User: The target is a DUF59 domain-containing protein: MSTEEEIRNVLKQCYDPEIPVNIVDLGLVYGIEVKDKKVQVKMTLTAPGCPLAGFIVKDVEKKLKAIPGVDEADVQLVWDPPWSPDRMSDNAKKTLGFTR

The starting nanobody, numbered sequentially along its chain, is: QVQLQESGGGLVQPGSSLRLSCAASGFTSEYYSDHWVRQAPGKGPEWVSIISWGNGNTNYATSVKGRFSISRDNPSKTLYLQMNSLRPEDSAVYYCARLDFYRDSSGRWYMEHYRGQGTQVTVSS

Computed backbone of the complex, before any changes:
């Protein structure tokens, strides 16, 4: 079992509480880096000035720190490349009505 | 202007049914989904159910699956939540919500969340 895969599975439990799709399936996670006991996640948001940005970031950091062997978790917000619906998983597109 | 307006809440006994309605107006997005979110006092918001406009797919939170049913009447642009077998833990303010996807003039995609002011549902003996 890869450490990155374990981190990704935890990230699939992270949501905006009002959106029924996790941040991985929404295509918000751009990268995961694990070194020693420190995890860094690069992710984006779908709109500038999102009022729930702080909540999402704190929820990610909290859940990652709860993994045995993880001492530090850091979220880096990035806006390049821009988010698009094409980044969503097939499951997310189905849930949100992008499939015909 | 875009608007979502909920109605149909009330005080009911455990085991009762209640039907919530949500009128949507002013929206022009091609890509969107409608859903219900609830928030009990002292708790964070909880997603309840979704219906996609395009394909009509529905999904439910585990806590309400089999008891709640989401539907939409396209001509009246009204979203419904049929709530059966209500329990005290279903007590909350229920919000209808829409997740819109749109492009600005530069071609950049955005995802925006809209919700109404809510309707109170109280399940108590």
């Amino acid at each position: 079992m890869s450490t990155e895969e374990e981190i990704r599975n935890v990230l699939k439990q992270c949501y905006d509480p009002e959106i029924p799709v996790n941040i991985v399936d929404l295509g918000l996670v751009y990268g995961i880096e694990v070194k020693d006991k420190k995890v860094q996640v690069k992710m984006t948001l779908t709109a500038p000035g999102c009022p729930l940005a702080g909540f999402i970031v704190k929820d990610v950091e909290k859940k990652l720190k709860a993994i045995p062997g993880v001492d530090e978790a850091d979220v880096q917000l990035v806006w390049d490349p821009p988010w698009s619906p094409d980044r969503m998983s097939d499951n997310a597109k189905k849930t949100l009505g992008f499939t015909r | 202007q875009v608007q979502l307006q909920e109605s149909g809440g009330g005080l009911v006994q455990p085991g009762s049914s209640l039907r919530l309605s949500c009128a949507a107006s002013g929206f022009t997005s091609e890509y969107y989904s409608d859903h219900w979110v609830r928030q009990a006092p002292g708790k964070g918001p909880e997603w309840v159910s979704i219906i996609s406009w395009g394909n009509g797919n529905t999904n439910y939170a585990t806590s309400v699956k089999g008891r709640f049913s989401i539907s939409r009447d396209n001509p009246s642009k009204t979203l419904y939540l049929q709530m059966n077998s209500l329990r005290p833990e279903d007590s909350a303010v229920y919000y209808c919500a829409r997740l819109d996807f749109y492009r600005d003039s530069s071609g950049r995609w955005y995802m925006e969340h809209y919700r109404g002011q809510g309707t109170q549902v109280t399940v108590s003996s």

Reply: Every binding outcome here comes from a prediction of the interface, so structures and outcomes alike are computed rather than measured.

User: Assuming the S33A variant were built, would it beat the starting sequence at binding?

Reply: Probably not; they are predicted to be even. The binder's Ser33, in CDR1, rests against target Leu96, and the similarly small alanine does too. The parent sequence stays unchanged.

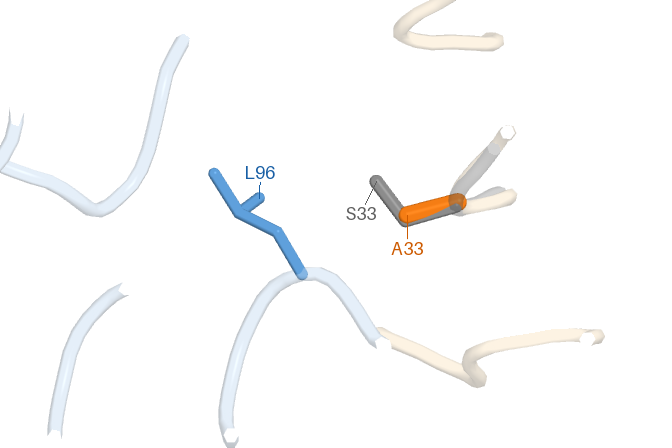
S33A beside target Leu96, with the old side chain gray, the new one orange and the target blue. Dashes in these pictures mark polar contacts in a single prediction; the discussion ignores those that don't recur across predictions.

User: Which way does S52Y shift affinity?

Reply: Predicted affinity drops. Ser52 in CDR2 skims target residues Lys94 to Gly97. With tyrosine, no reliable bound arrangement emerges, perhaps because the ring lacks room.

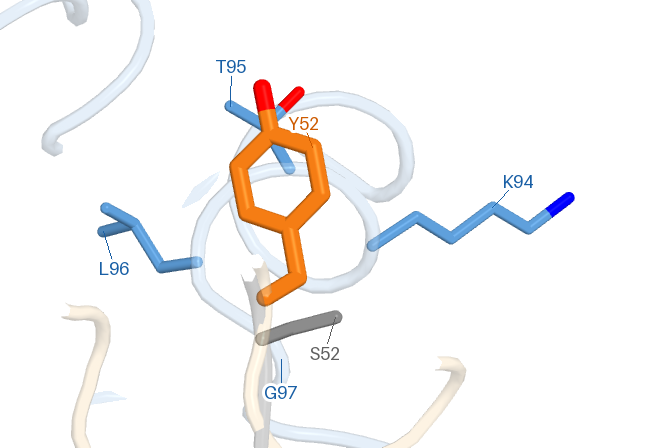
S52Y with target Lys94, Thr95, Leu96 and Gly97.

User: How would you characterise the outcome of Y110F?

Reply: Predicted binding is about unchanged. Tyr110 in CDR3 lies against target Ala47 and Pro48, while phenylalanine only brushes target Thr46, Ala47 and Trp83. The hydroxyl and the closer packing both seem dispensable.

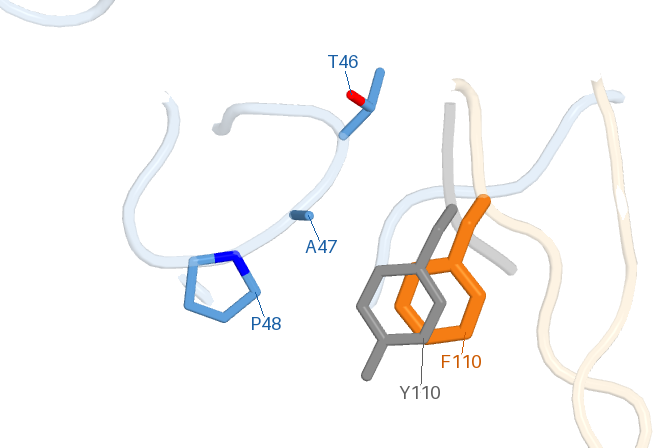
Y110F with target Thr46, Ala47 and Pro48.

User: Could S33Y give a tighter hold?

Reply: No, a looser hold is expected. Serine fits against target Leu96, whereas the tyrosine variant cannot be placed with confidence. Since alanine is tolerated, bulk is the likely problem.

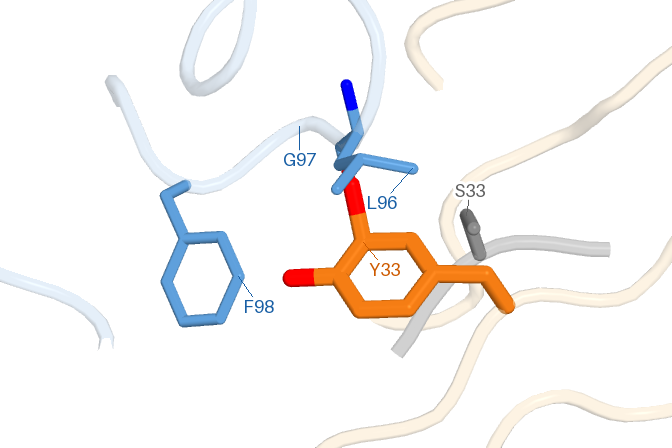
S33Y with target Leu96, Gly97 and Phe98.

User: If N55V were the only difference from the parent sequence, would binding remain the same?

Reply: Yes, it is predicted to stay about level. Asn55 in CDR2 only grazes target Lys94 and Thr99, and valine makes no lasting contact, so there seems little to lose.

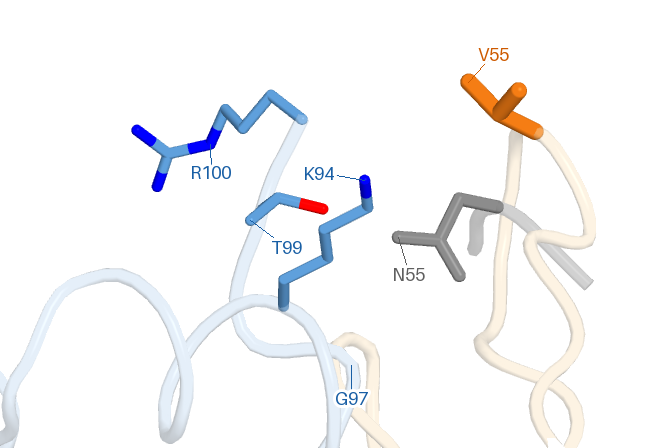
N55V with target Lys94, Gly97, Thr99 and Arg100.

User: Would an H113K variant outdo the parent sequence?

Reply: Most likely, yes; predicted binding improves. His113 in CDR3 touches and hydrogen-bonds to target Glu18. Lysine forms salt bridges with both Asp16 and Glu18 of the target and leans on its Ile19. A long, positively charged side chain probably suits this acidic loop better than a mostly neutral histidine.

Elsewhere, binder Ser33 gains a hydrogen bond to the backbone of target Leu96, and binder Phe101 reaches target Pro85. Binder Trp109 loses target Trp83 and Ser84, and binder Met111 loses target Leu26. H113K joins the parent sequence.

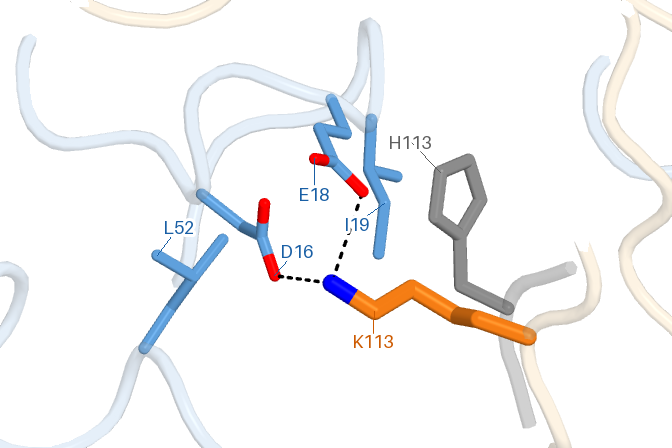
H113K with target Asp16, Glu18, Ile19 and Leu52.

User: In which direction does F101H move affinity?

Reply: Steeply downward, by prediction. Phe101 in CDR3 sits among target Trp83, Pro85, Met88, Leu96 and Phe98. The histidine variant finds no dependable binding position, which suggests that this hydrophobic patch is a poor home for a polar ring.

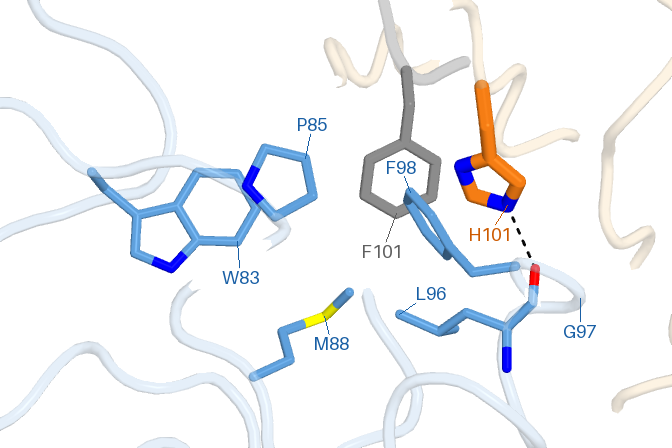
F101H with target Trp83, Pro85, Met88, Leu96 and Phe98.

User: What is the binding outcome of S33W?

Reply: Modelled binding is severely impaired. Ser33 now both touches target Leu96 and hydrogen-bonds to its backbone. Tryptophan leaves the complex uncertain, again consistent with crowding.

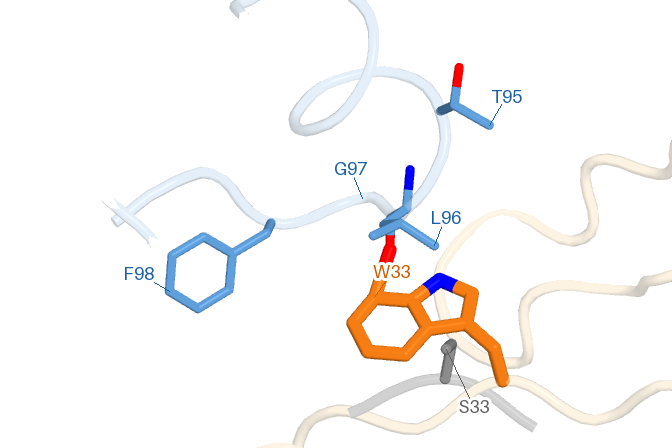
S33W with target Thr95, Leu96, Gly97 and Phe98.

User: Could W53S tighten the binder's grip?

Reply: Yes, a tighter grip is predicted. At this CDR2 position, tryptophan and serine both just brush target Gly97. Binder Phe101 loses its packing with target Trp83, and binder Tyr110 with target Ala47 and Pro48, so the contacts do not explain the gain. W53S is carried forward alongside H113K.

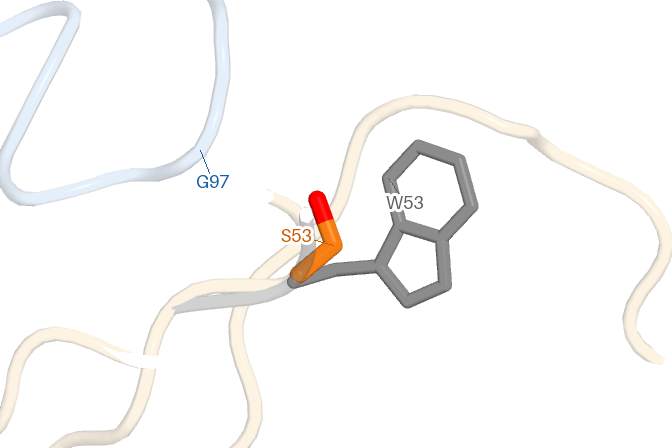
W53S with target Gly97.

User: With Y32M as the only mutation to that parent sequence, would binding stay the same?

Reply: No, it is expected to fall sharply. Tyr32 in CDR1 shares a backbone-to-backbone hydrogen bond with target Gly97, while methionine merely grazes target Leu96. The ring may hold the binder's loop in shape for that bond.

Other contacts shift too. Binder Tyr31 loses target Thr99, binder Trp47 trades target Glu18 for Tyr15, binder His35 bonds to the backbone of target Glu18, and binder Met111 meets target Ile19.

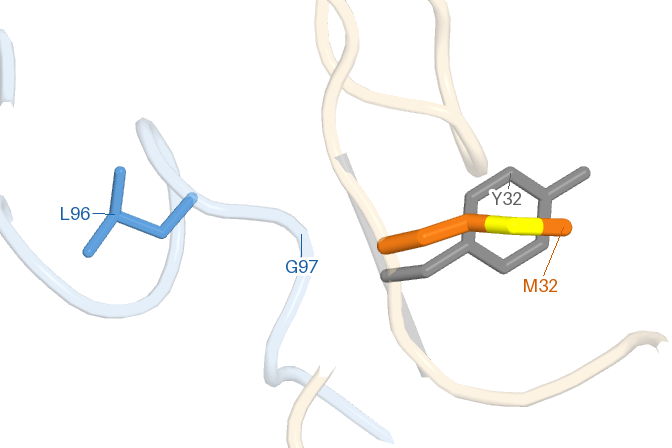
Y32M with target Leu96 and Gly97.

User: If S33H were built, would it beat the parent sequence?

Reply: Probably not; it is predicted to fall far short. Serine's packing and hydrogen bond at target Leu96 give way to a complex that cannot be reliably modelled. Like tyrosine and tryptophan, histidine seems too large.

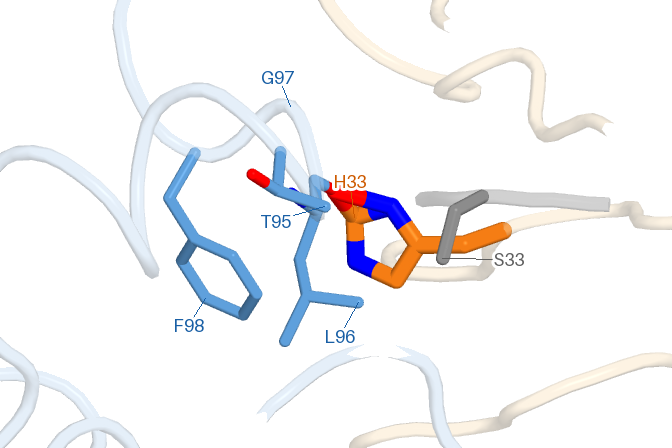
S33H with target Thr95, Leu96, Gly97 and Phe98.

User: Which way would you expect F101M to shift affinity?

Reply: Downward, in the predictions. Phe101 contacts target Pro85, Met88, Leu96 and Phe98, and methionine keeps only Pro85 and Phe98. Though hydrophobic, a flexible chain apparently fills the patch less well than a flat ring.

Binder Tyr31 also loses target Thr99 and Arg100, and binder Tyr32 loses its bond to target Gly97. New contacts from binder His35 to target Pro20, and from binder Trp109 to target Trp83 and Ser84, do not appear to compensate.

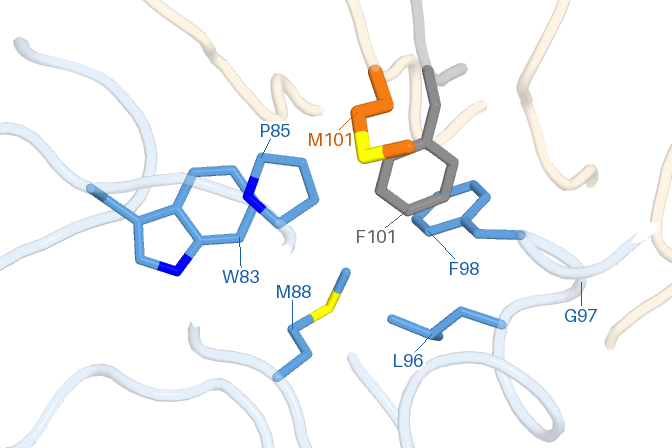
F101M with target Trp83, Pro85, Met88, Leu96 and Phe98.

User: Characterise the round with S53V.

Reply: Computed binding is essentially unchanged. Valine, like serine, hardly meets target Gly97. Modest size may matter more here than the hydroxyl, and serine stays.

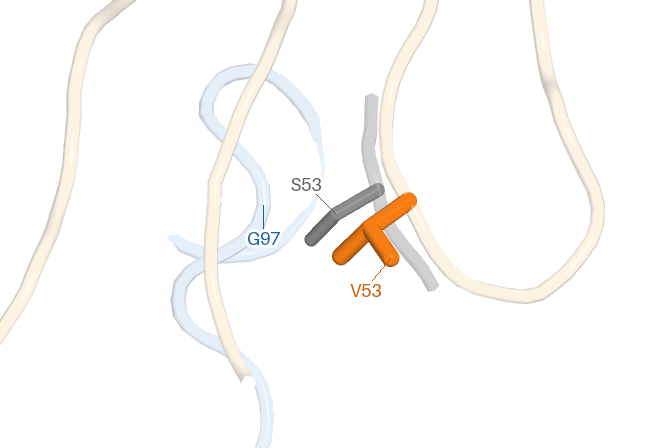
S53V with target Gly97.

User: Could S52N strengthen the hold?

Reply: No, the predicted hold stays similar. Ser52 lightly touches target Lys94, Thr95 and Gly97, while asparagine hydrogen-bonds to the backbone of that lysine. The bond may only repay the cost of displacing water, and the mutation is not kept.

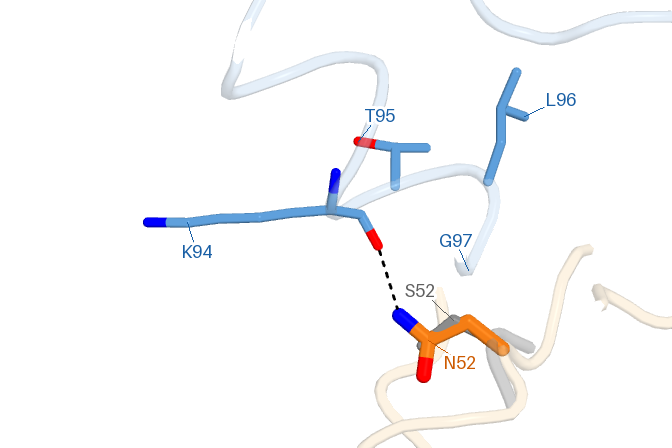
S52N with target Lys94, Thr95, Leu96 and Gly97.

User: If M111S were the sole difference, would binding hold steady?

Reply: No, it is predicted to decrease. Met111 in CDR3 nestles against target Thr46 and Trp83. Serine hydrogen-bonds to Thr46 but gives up that packing, and binder Tyr31 loses target Arg100. Nonpolar bulk seems worth more here than a small polar group.

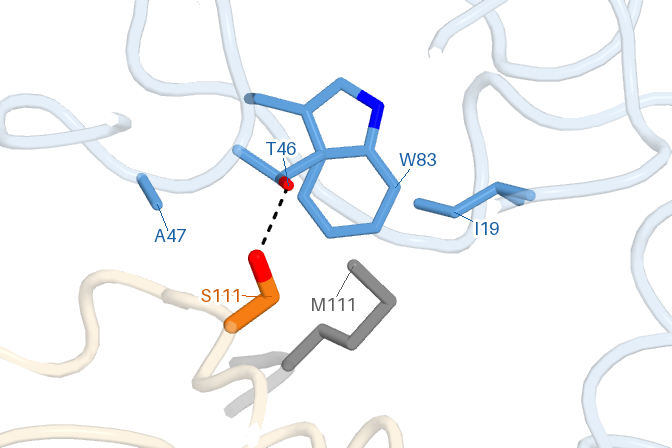
M111S with target Ile19, Thr46, Ala47 and Trp83.

User: Assuming H35K were made, would it bind better than the parent sequence?

Reply: Probably not; the predictions put them level. His35 in CDR1 skims target Glu18, Pro20 and Leu96, whereas lysine hydrogen-bonds to the Glu18 backbone. Binder Phe101 regains target Trp83, but binder Ile50 and Leu99 lose target Leu96. These changes may cancel, and histidine stays.

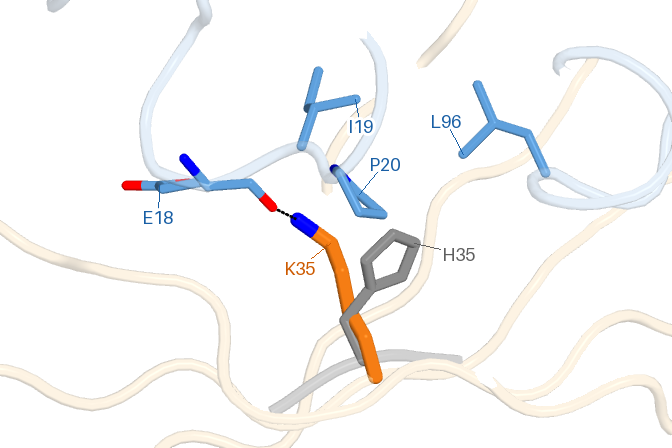
H35K with target Glu18, Ile19, Pro20 and Leu96.

User: Predict the direction in which I50V shifts affinity.

Reply: Upward; affinity is expected to rise. Ile50 in CDR2 presses against target Pro20, Thr95 and Leu96, while the shorter valine only grazes Thr95. However, binder Ser33 gains a backbone-to-backbone hydrogen bond with target Leu96, binder His35 settles against target Pro20, and binder Phe101 recovers target Trp83. Removing one carbon may let the surrounding residues seat better. I50V is kept.

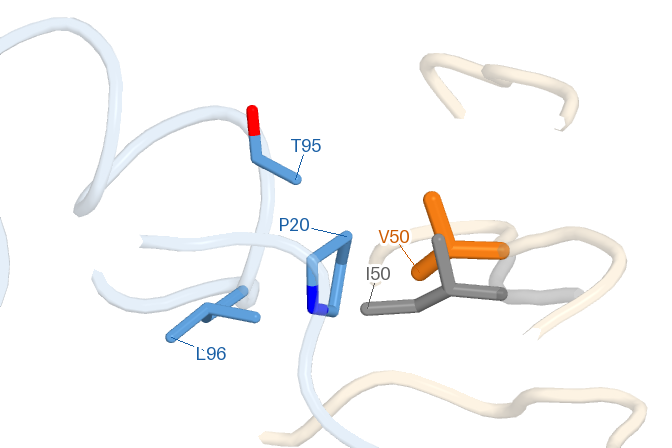
I50V with target Pro20, Thr95 and Leu96.

User: Which design comes out best overall?

Reply: The one carrying I50V, W53S and H113K. Its interface is confidently modelled, and it is predicted to bind far better than the start. Its sequence is: QVQLQESGGGLVQPGSSLRLSCAASGFTSEYYSDHWVRQAPGKGPEWVSVISSGNGNTNYATSVKGRFSISRDNPSKTLYLQMNSLRPEDSAVYYCARLDFYRDSSGRWYMEKYRGQGTQVTVSS

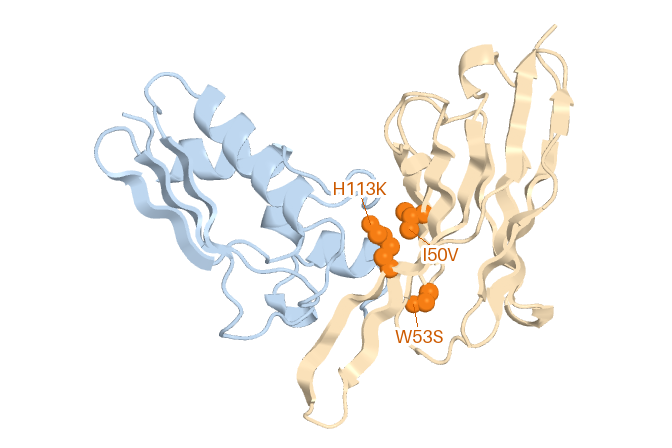
The final complex, with the target pale blue, the binder pale orange and the side chains from I50V, W53S and H113K as orange spheres.

User: What does this target want from a binder?

Reply: The predictions favor positive charge at the target's acidic loop, where binder Lys113 pairs with target Asp16 and Glu18, and binder Arg115 also pairs with Glu18. They favor hydrophobic side chains in CDR3 as well: Phe101 for the target patch of Trp83, Pro85, Met88, Leu96 and Phe98, and Met111 for target Thr46 and Trp83.

Along target Thr95 to Gly97, close backbone contact seems to matter. There the binder does best with tyrosine at 32, serine or alanine at 33, valine at 50, and serine or valine at 53. Binder positions 35, 55 and 110 tolerate the mutations tried. The predictions argue against rings at binder positions 33, 52 and 53, methionine at 32, histidine or methionine at 101, and serine at 111.